Scientist: A cysteine sits among the leucines of this largely helical site on our target, a bZIP domain-containing protein from Entamoeba.

The target sequence is: MSKIEFRCYLKEVKKREMPLSQQEILLIKKIDKRIRNKETVRKSKKRFKEDFVFEKEQYEILYHKYQEVKQKNLEIIKLLEQCGHSNNTVCQLKDQMNNLNHNFVQFEI

The starting minibinder, 68 residues long, is: SMQKKINQIKSILKNLKEVYKEFKKAGDEENASKTLKAIEILEEVLEITEEEKEKIKKLKGKRGGKNQ

This is the structural model for those sequences.
Amino acid sequence: MSKIEFRCYLKEVKKREMPLSQQEILLIKKIDKRIRNKETVRKSKKRFKEDFVFEKEQYEILYHKYQEVKQKNLEIIKLLEQCGHSNNTVCQLKDQMNNLNHNFVQFEI
Amino acid sequence: SMQKKINQIKSILKNLKEVYKEFKKAGDEENASKTLKAIEILEEVLEITEEEKEKIKKLKGKRGGKNQ
């Protein structure tokens, strides 16, 4: 029995203007509890689905930013290579950038 | 960790700025220009990495808002 069907049933019961039997009262309470429990579960599932979609979208944005960072790091390494290999400090910077970029290689959720 | 990456970036930035000053002092404008561009790009990388650290913290943590 749906929420709408239950409301219609209660409307018809009120039109009778007769006392409800004890069995009718217990059945109405049982159905109402069932409807309220279904509504609680439905709302909980909706919130979970909405949170999951939001988290997935945020992880996709992070992944794309991570790829952008990797490309920028490669551009820096290329610039340092163009500065020549005879400068020890430039070679050390290039090694530091390669190590940094290696730390960005793995993006796992 | 993201903080380790941030610390590495800051260390490399410091060293790049010193190399830039040395190229300028030597009159090597071509390599100074390349080094300056590298500094500018790495400052962008730092900003992105700091923002990603905060976003990852929000996704993993139960804490939000101003009192973290």

Colleague: The structures are computed rather than measured, as is every verdict on whether a change strengthens, weakens or maintains binding. The binder's first helix lies mainly along target T89 to F104, and its second mainly along target Q58 to C83. Each round alters the working design, meaning the best binder so far.

Scientist: What does E44D do, in the second helix?

Colleague: It is predicted to bind about as tightly. Aspartate is one carbon shorter than glutamate but keeps the charge and the salt bridge to target K72. The working design stays as it is.

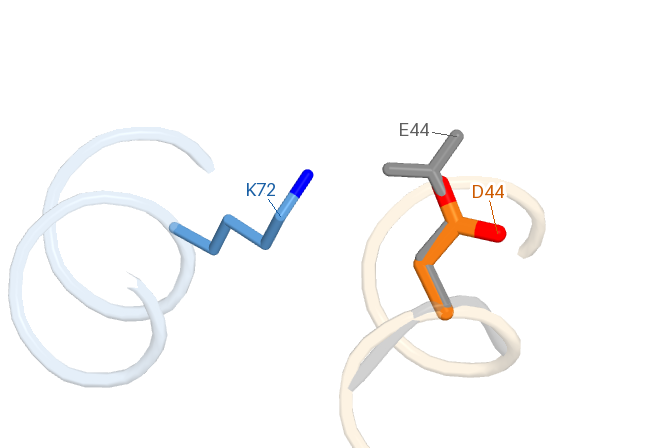
E44D beside target K72, with the old side chain gray, the new one orange and target residues blue. The close-ups each come from a single predicted structure, whose polar contacts are dashed; the text counts only contacts that most of the models share.

Scientist: And K37R, on the same helix?

Colleague: Predicted binding hardly moves, so the change is not kept. Both side chains rest against target L79, probably through the carbon stretch that each carries below its positive tip.

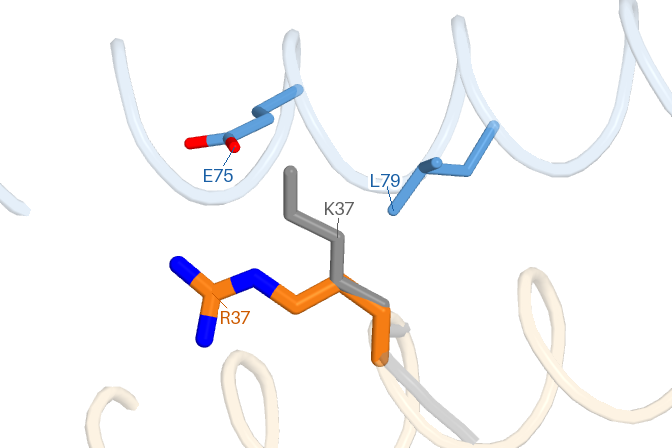
K37R with target E75 and L79.

Scientist: What about I12Y and N15H in the first helix, with V45D in the second?

Colleague: That variant is far less likely to bind, by the model, and cannot be placed reliably. In the working design, I12 meets target Q96, M97 and L100, N15 meets target L93, and V45 meets target K72. A bulky ring or a partly buried charge could upset this packing, but the effects cannot be separated.

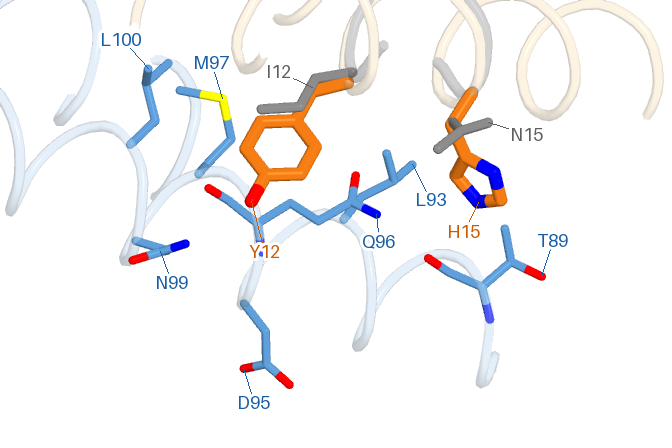
I12Y and N15H laid onto the earlier pose, near target L93, Q96, M97 and L100.

Scientist: How does I48R fare, in the second helix?

Colleague: It is predicted to bind far more weakly, with no dependable placement. Binder I48 nestles against target V69, between target K65 and K72. Arginine probably spoils that nonpolar fit while bringing positive charge between two lysines.

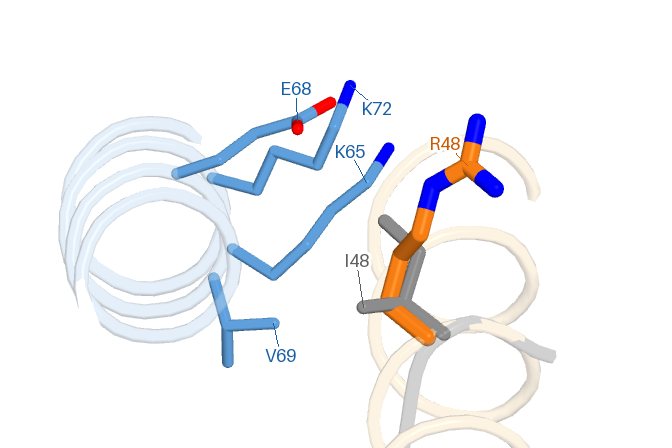
I48R laid onto the earlier pose, with target K65, E68, V69 and K72.

Scientist: What happens with N31L, early in that helix?

Colleague: By the model, it is about as likely to bind. Leucine touches target C83 just as asparagine does. Nearby, binder K34 gains a hydrogen bond to target Q82 and loses contact with target L79. The working design keeps N31.

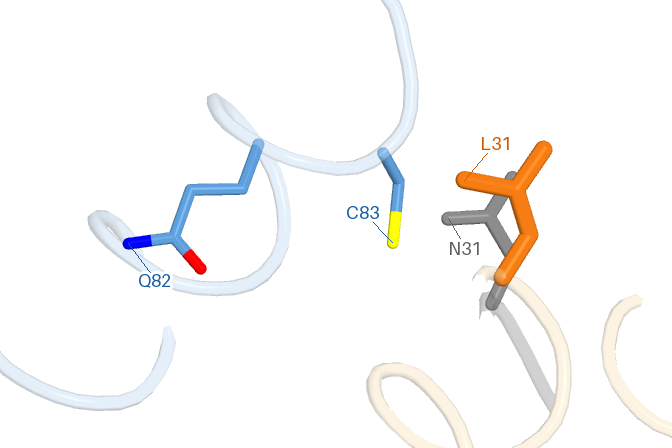
N31L beside target Q82 and C83.

Scientist: And K53R, farther along?

Colleague: That one is predicted to bind more weakly. Neither side chain has a lasting contact with the target, so the contacts do not explain the loss.

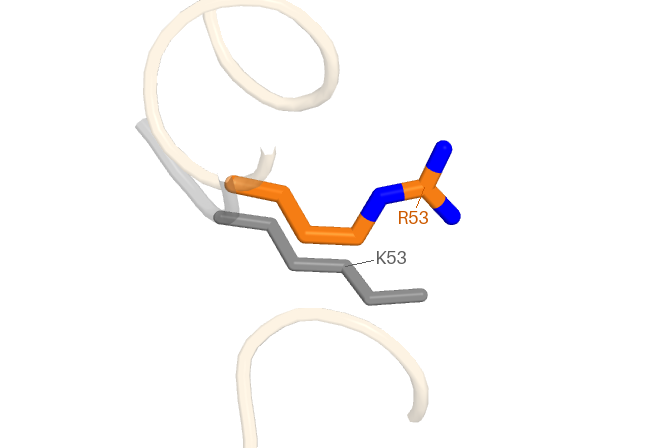
K53R, with no target residue close enough to draw.

Scientist: Suppose F23A in the first helix comes with L42M and T49N in the second?

Colleague: The result is much less likely to bind, by the model. Alanine gives up the ring's packing on target C83 and V90. Binder M42 retains target I76 and M97 and adds target L100, while binder N49 still meets target F104. Losing the ring is a plausible cause, though this round does not isolate it.

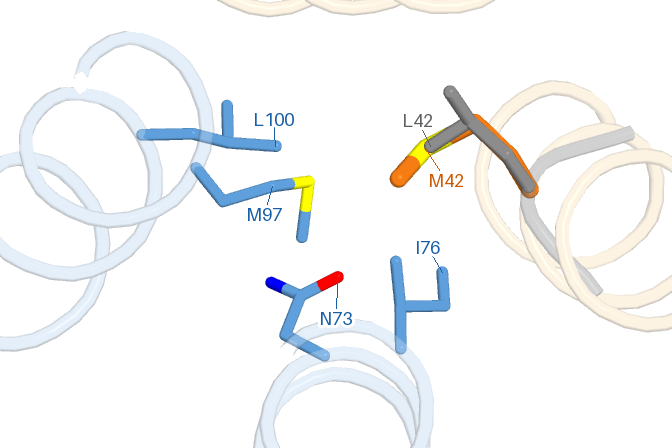
L42M among target N73, I76, M97 and L100.

Scientist: What does K55I do, late in the second helix?

Colleague: It is predicted to bind more tightly, and becomes the working design. Isoleucine keeps the contact with target L62 and adds target K65. Binder E51 also forms a salt bridge to that lysine, although binder T49 leaves target F104. A nonpolar side chain probably suits the leucine, and removing a positive charge may make the target's lysine easier to approach.

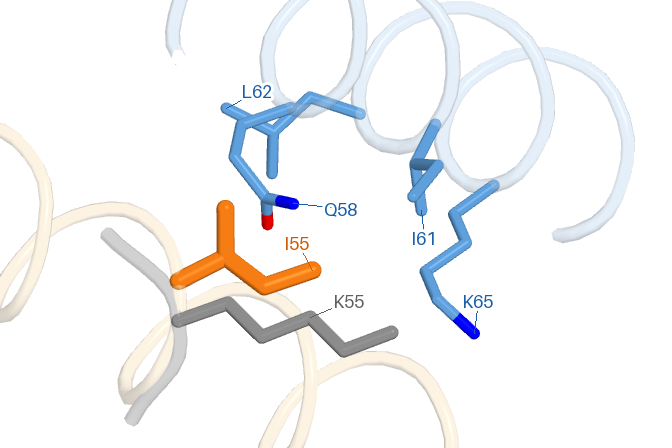
K55I with target Q58, I61, L62 and K65.

Scientist: From there, what about I9D in the first helix, with L42Y and I48W?

Colleague: This combination is less likely to bind, by the model. Binder D9 loses the isoleucine's contact with target L100, a poor partner for a charge. Binder Y42 still meets target I76 and M97, while W48 loses target K65. Any of the changes could contribute.

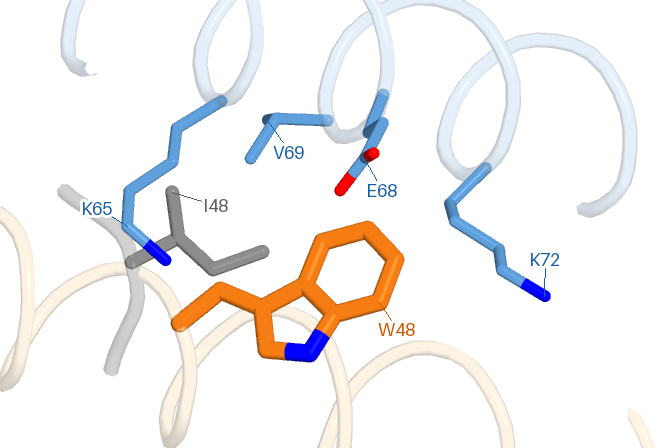
I48W with target K65, E68, V69 and K72.

Scientist: And L16P in the first helix, with E52K and K58P in the second?

Colleague: Binding is predicted to be far weaker, and no trustworthy arrangement emerges. In the working design, L16 rests on target L93, E52 meets target L62, K65 and Y66, and K58 only grazes target Q58. The prolines could disrupt both helices, and the new lysine could repel target K65.

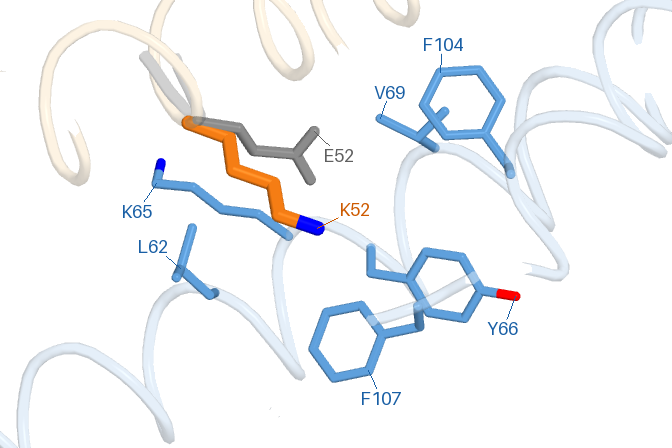
E52K laid onto the earlier pose, near target L62, K65 and Y66.

Scientist: What comes of I55M?

Colleague: It is expected to bind about as tightly, so I55 stays. Methionine keeps target L62 and K65 and also reaches target I61. That fits the idea that this position favors nonpolar character over one exact shape.

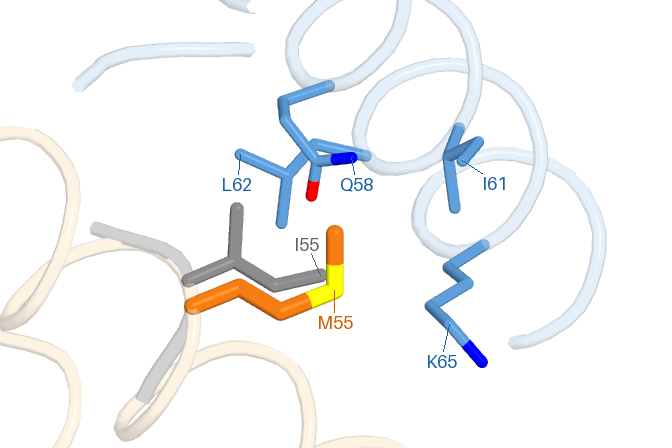
I55M with target Q58, I61, L62 and K65.

Scientist: How about N15L, in the first helix?

Colleague: The modelled likelihood of binding is much the same, and N15 remains. Either residue lies against target L93. Binder Q8 and E22 gain hydrogen bonds to target N99 and N87, respectively, while binder V19 loses target L93.

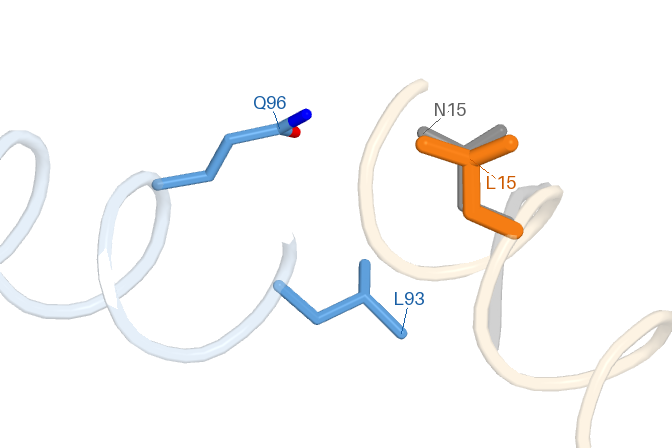
N15L beside target L93 and Q96.

Scientist: What if L16F, K34E and L59M come together?

Colleague: The variant is predicted to bind much more weakly, and it shifts on the target. Binder F16 keeps target L93 and adds target I77. Binder E34 loses the lysine's hold on target L79, Q82 and C83, including a backbone hydrogen bond. At binder position 59, methionine trades target Q58 and Y59 for target F52, K56 and F107. These new contacts may simply reflect a displaced binder.

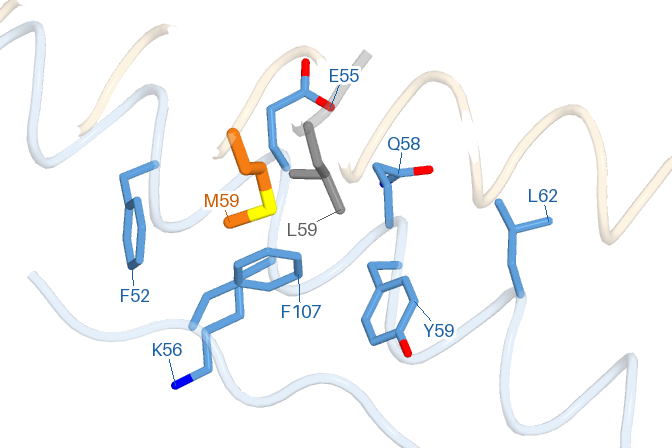
L59M with target F52, E55, K56, Q58, Y59 and F107.

Scientist: And K37F, T49W and E51Q, all in the second helix?

Colleague: By the model, that is far less likely to bind, and its position is uncertain. Before the changes, binder K37 meets target L79, T49 just brushes target V69, and E51 pairs with target K65. Glutamine cannot make that salt bridge, and the large rings may not fit.

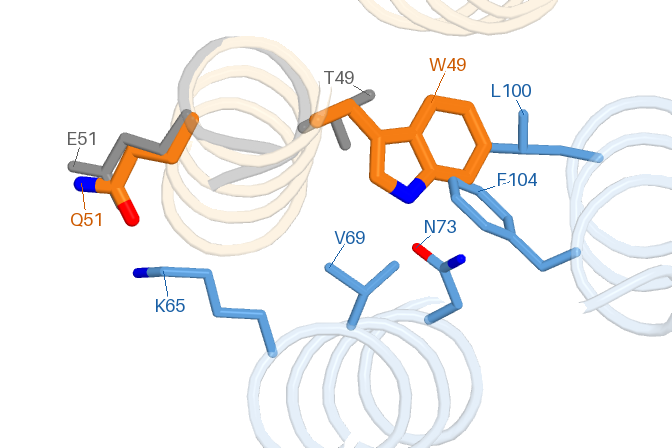
T49W and E51Q laid onto the earlier pose, near target K65, V69 and F104.

Scientist: What about I9V in the first helix, with K34N and T35W in the second?

Colleague: Predicted binding is about level, so none is carried forward. Binder V9 keeps target L100, and N34 touches target L79 and hydrogen-bonds to target Q82. Where threonine skims target C83, binder W35 reaches target L80 and V90. However, binder F23 loses target V90, so gains and losses may cancel.

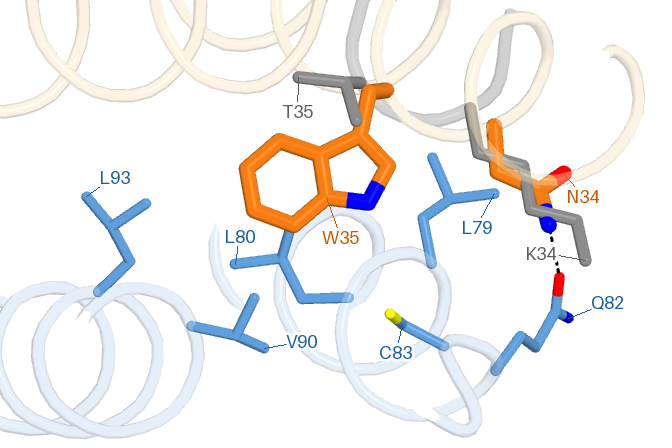
K34N and T35W with target L79, L80, Q82, C83 and V90.

Scientist: How does K58F fare?

Colleague: It is about equally likely to bind, by the model, and is not adopted. The lysine's faint contact with target Q58 gives way to packing on target F54. Binder K62 loses that same ring, so one contact seems to replace another.

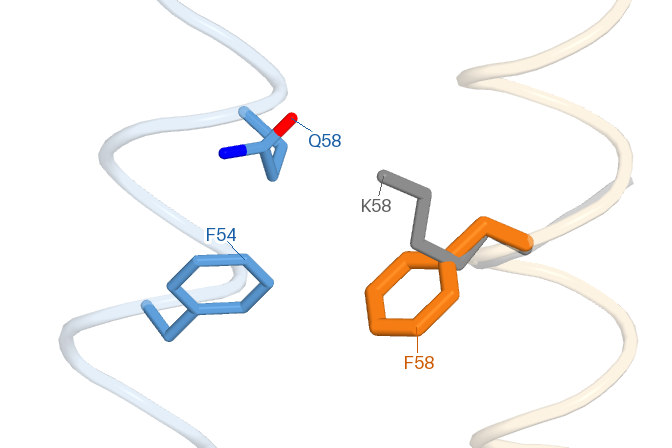
K58F beside target F54 and Q58.

Scientist: And I48W on its own?

Colleague: Weaker binding is predicted. Tryptophan keeps target K65 and V69 but loses target E68 and K72, and the binder's neighboring E44 and E52 lose contacts too. Taken with I48R, this suggests that the spot suits a compact nonpolar side chain.

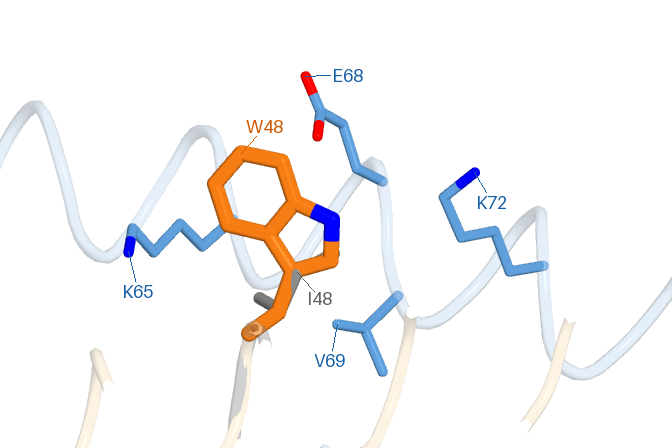
I48W among target K65, E68, V69 and K72.

Scientist: What do K5L and I12R in the first helix do, along with K37A?

Colleague: They make binding far less likely, by the model, with no reliable complex. In the working design, K5 meets target N103 and F104, I12 meets target Q96 and M97, and K37 meets target L79. A charge at binder position 12 may be hard to bury, but the other changes could matter as much.

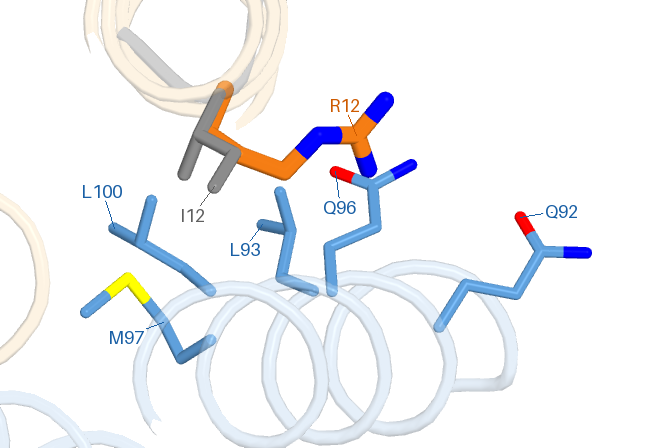
I12R laid onto the earlier pose, near target L93, Q96, M97 and L100.

Scientist: What about V19A in the first helix, with L42M and E52M in the second?

Colleague: This variant is predicted to bind more tightly, and all three changes are kept. Binder A19 holds target T89 but loses target L93, while M42 retains target I76 and M97. Binder M52 keeps target L62 and K65 and packs against target Y66, whose backbone the glutamate had hydrogen-bonded. New hydrogen bonds link binder S11 to target Q96, and binder E22 to target N87 and T89. Methionine may suit the leucine and tyrosine better than a charge does, and alanine may allow a closer approach, but no single change can take the credit.

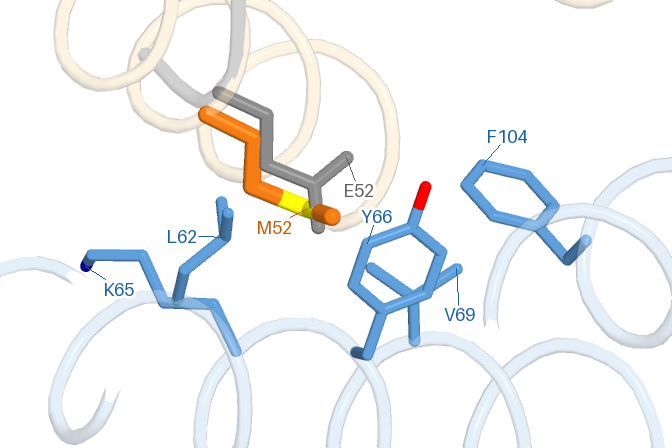
E52M with target L62, K65, Y66, V69 and F104.

Scientist: Which design is best overall?

Colleague: The one carrying V19A, L42M, E52M and K55I. It is predicted to bind more tightly than the start, and its interface is modelled with confidence.

Its sequence is: SMQKKINQIKSILKNLKEAYKEFKKAGDEENASKTLKAIEIMEEVLEITEEMKEIIKKLKGKRGGKNQ

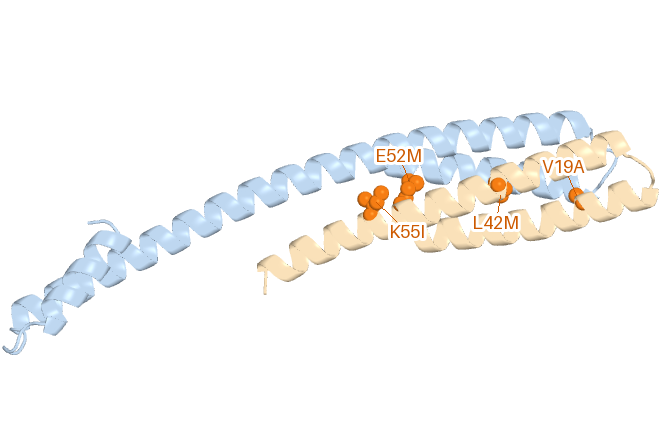
The final complex, with the target pale blue, the binder pale orange and side chains that differ from the start as orange spheres.

Scientist: So what does this target want from a binder?

Colleague: The predictions favor a long nonpolar face across two helices. Binder I9, I12 and L16 cover target L93, M97 and L100, binder F23 covers target C83 and V90, and binder I41 and M42 meet target I76. Binder position 48 does best with isoleucine among those tried, and position 55 with isoleucine or methionine. Methionine also fits at position 52, as part of a combination.

Polar partners border that face, with binder E44 and E51 pairing with target K72 and K65, and binder K62, R63 and K66 with target D51 and E55. Making binder positions 15, 31 or 58 more nonpolar brings no predicted gain.

The predictions argue against arginine or tryptophan at binder position 48 and, for unclear reasons, arginine at 53. More tentatively, because these changes come in groups, they disfavor prolines in the binder's helices, removing its F23 ring, and charges at its packing positions 9, 12 and 45.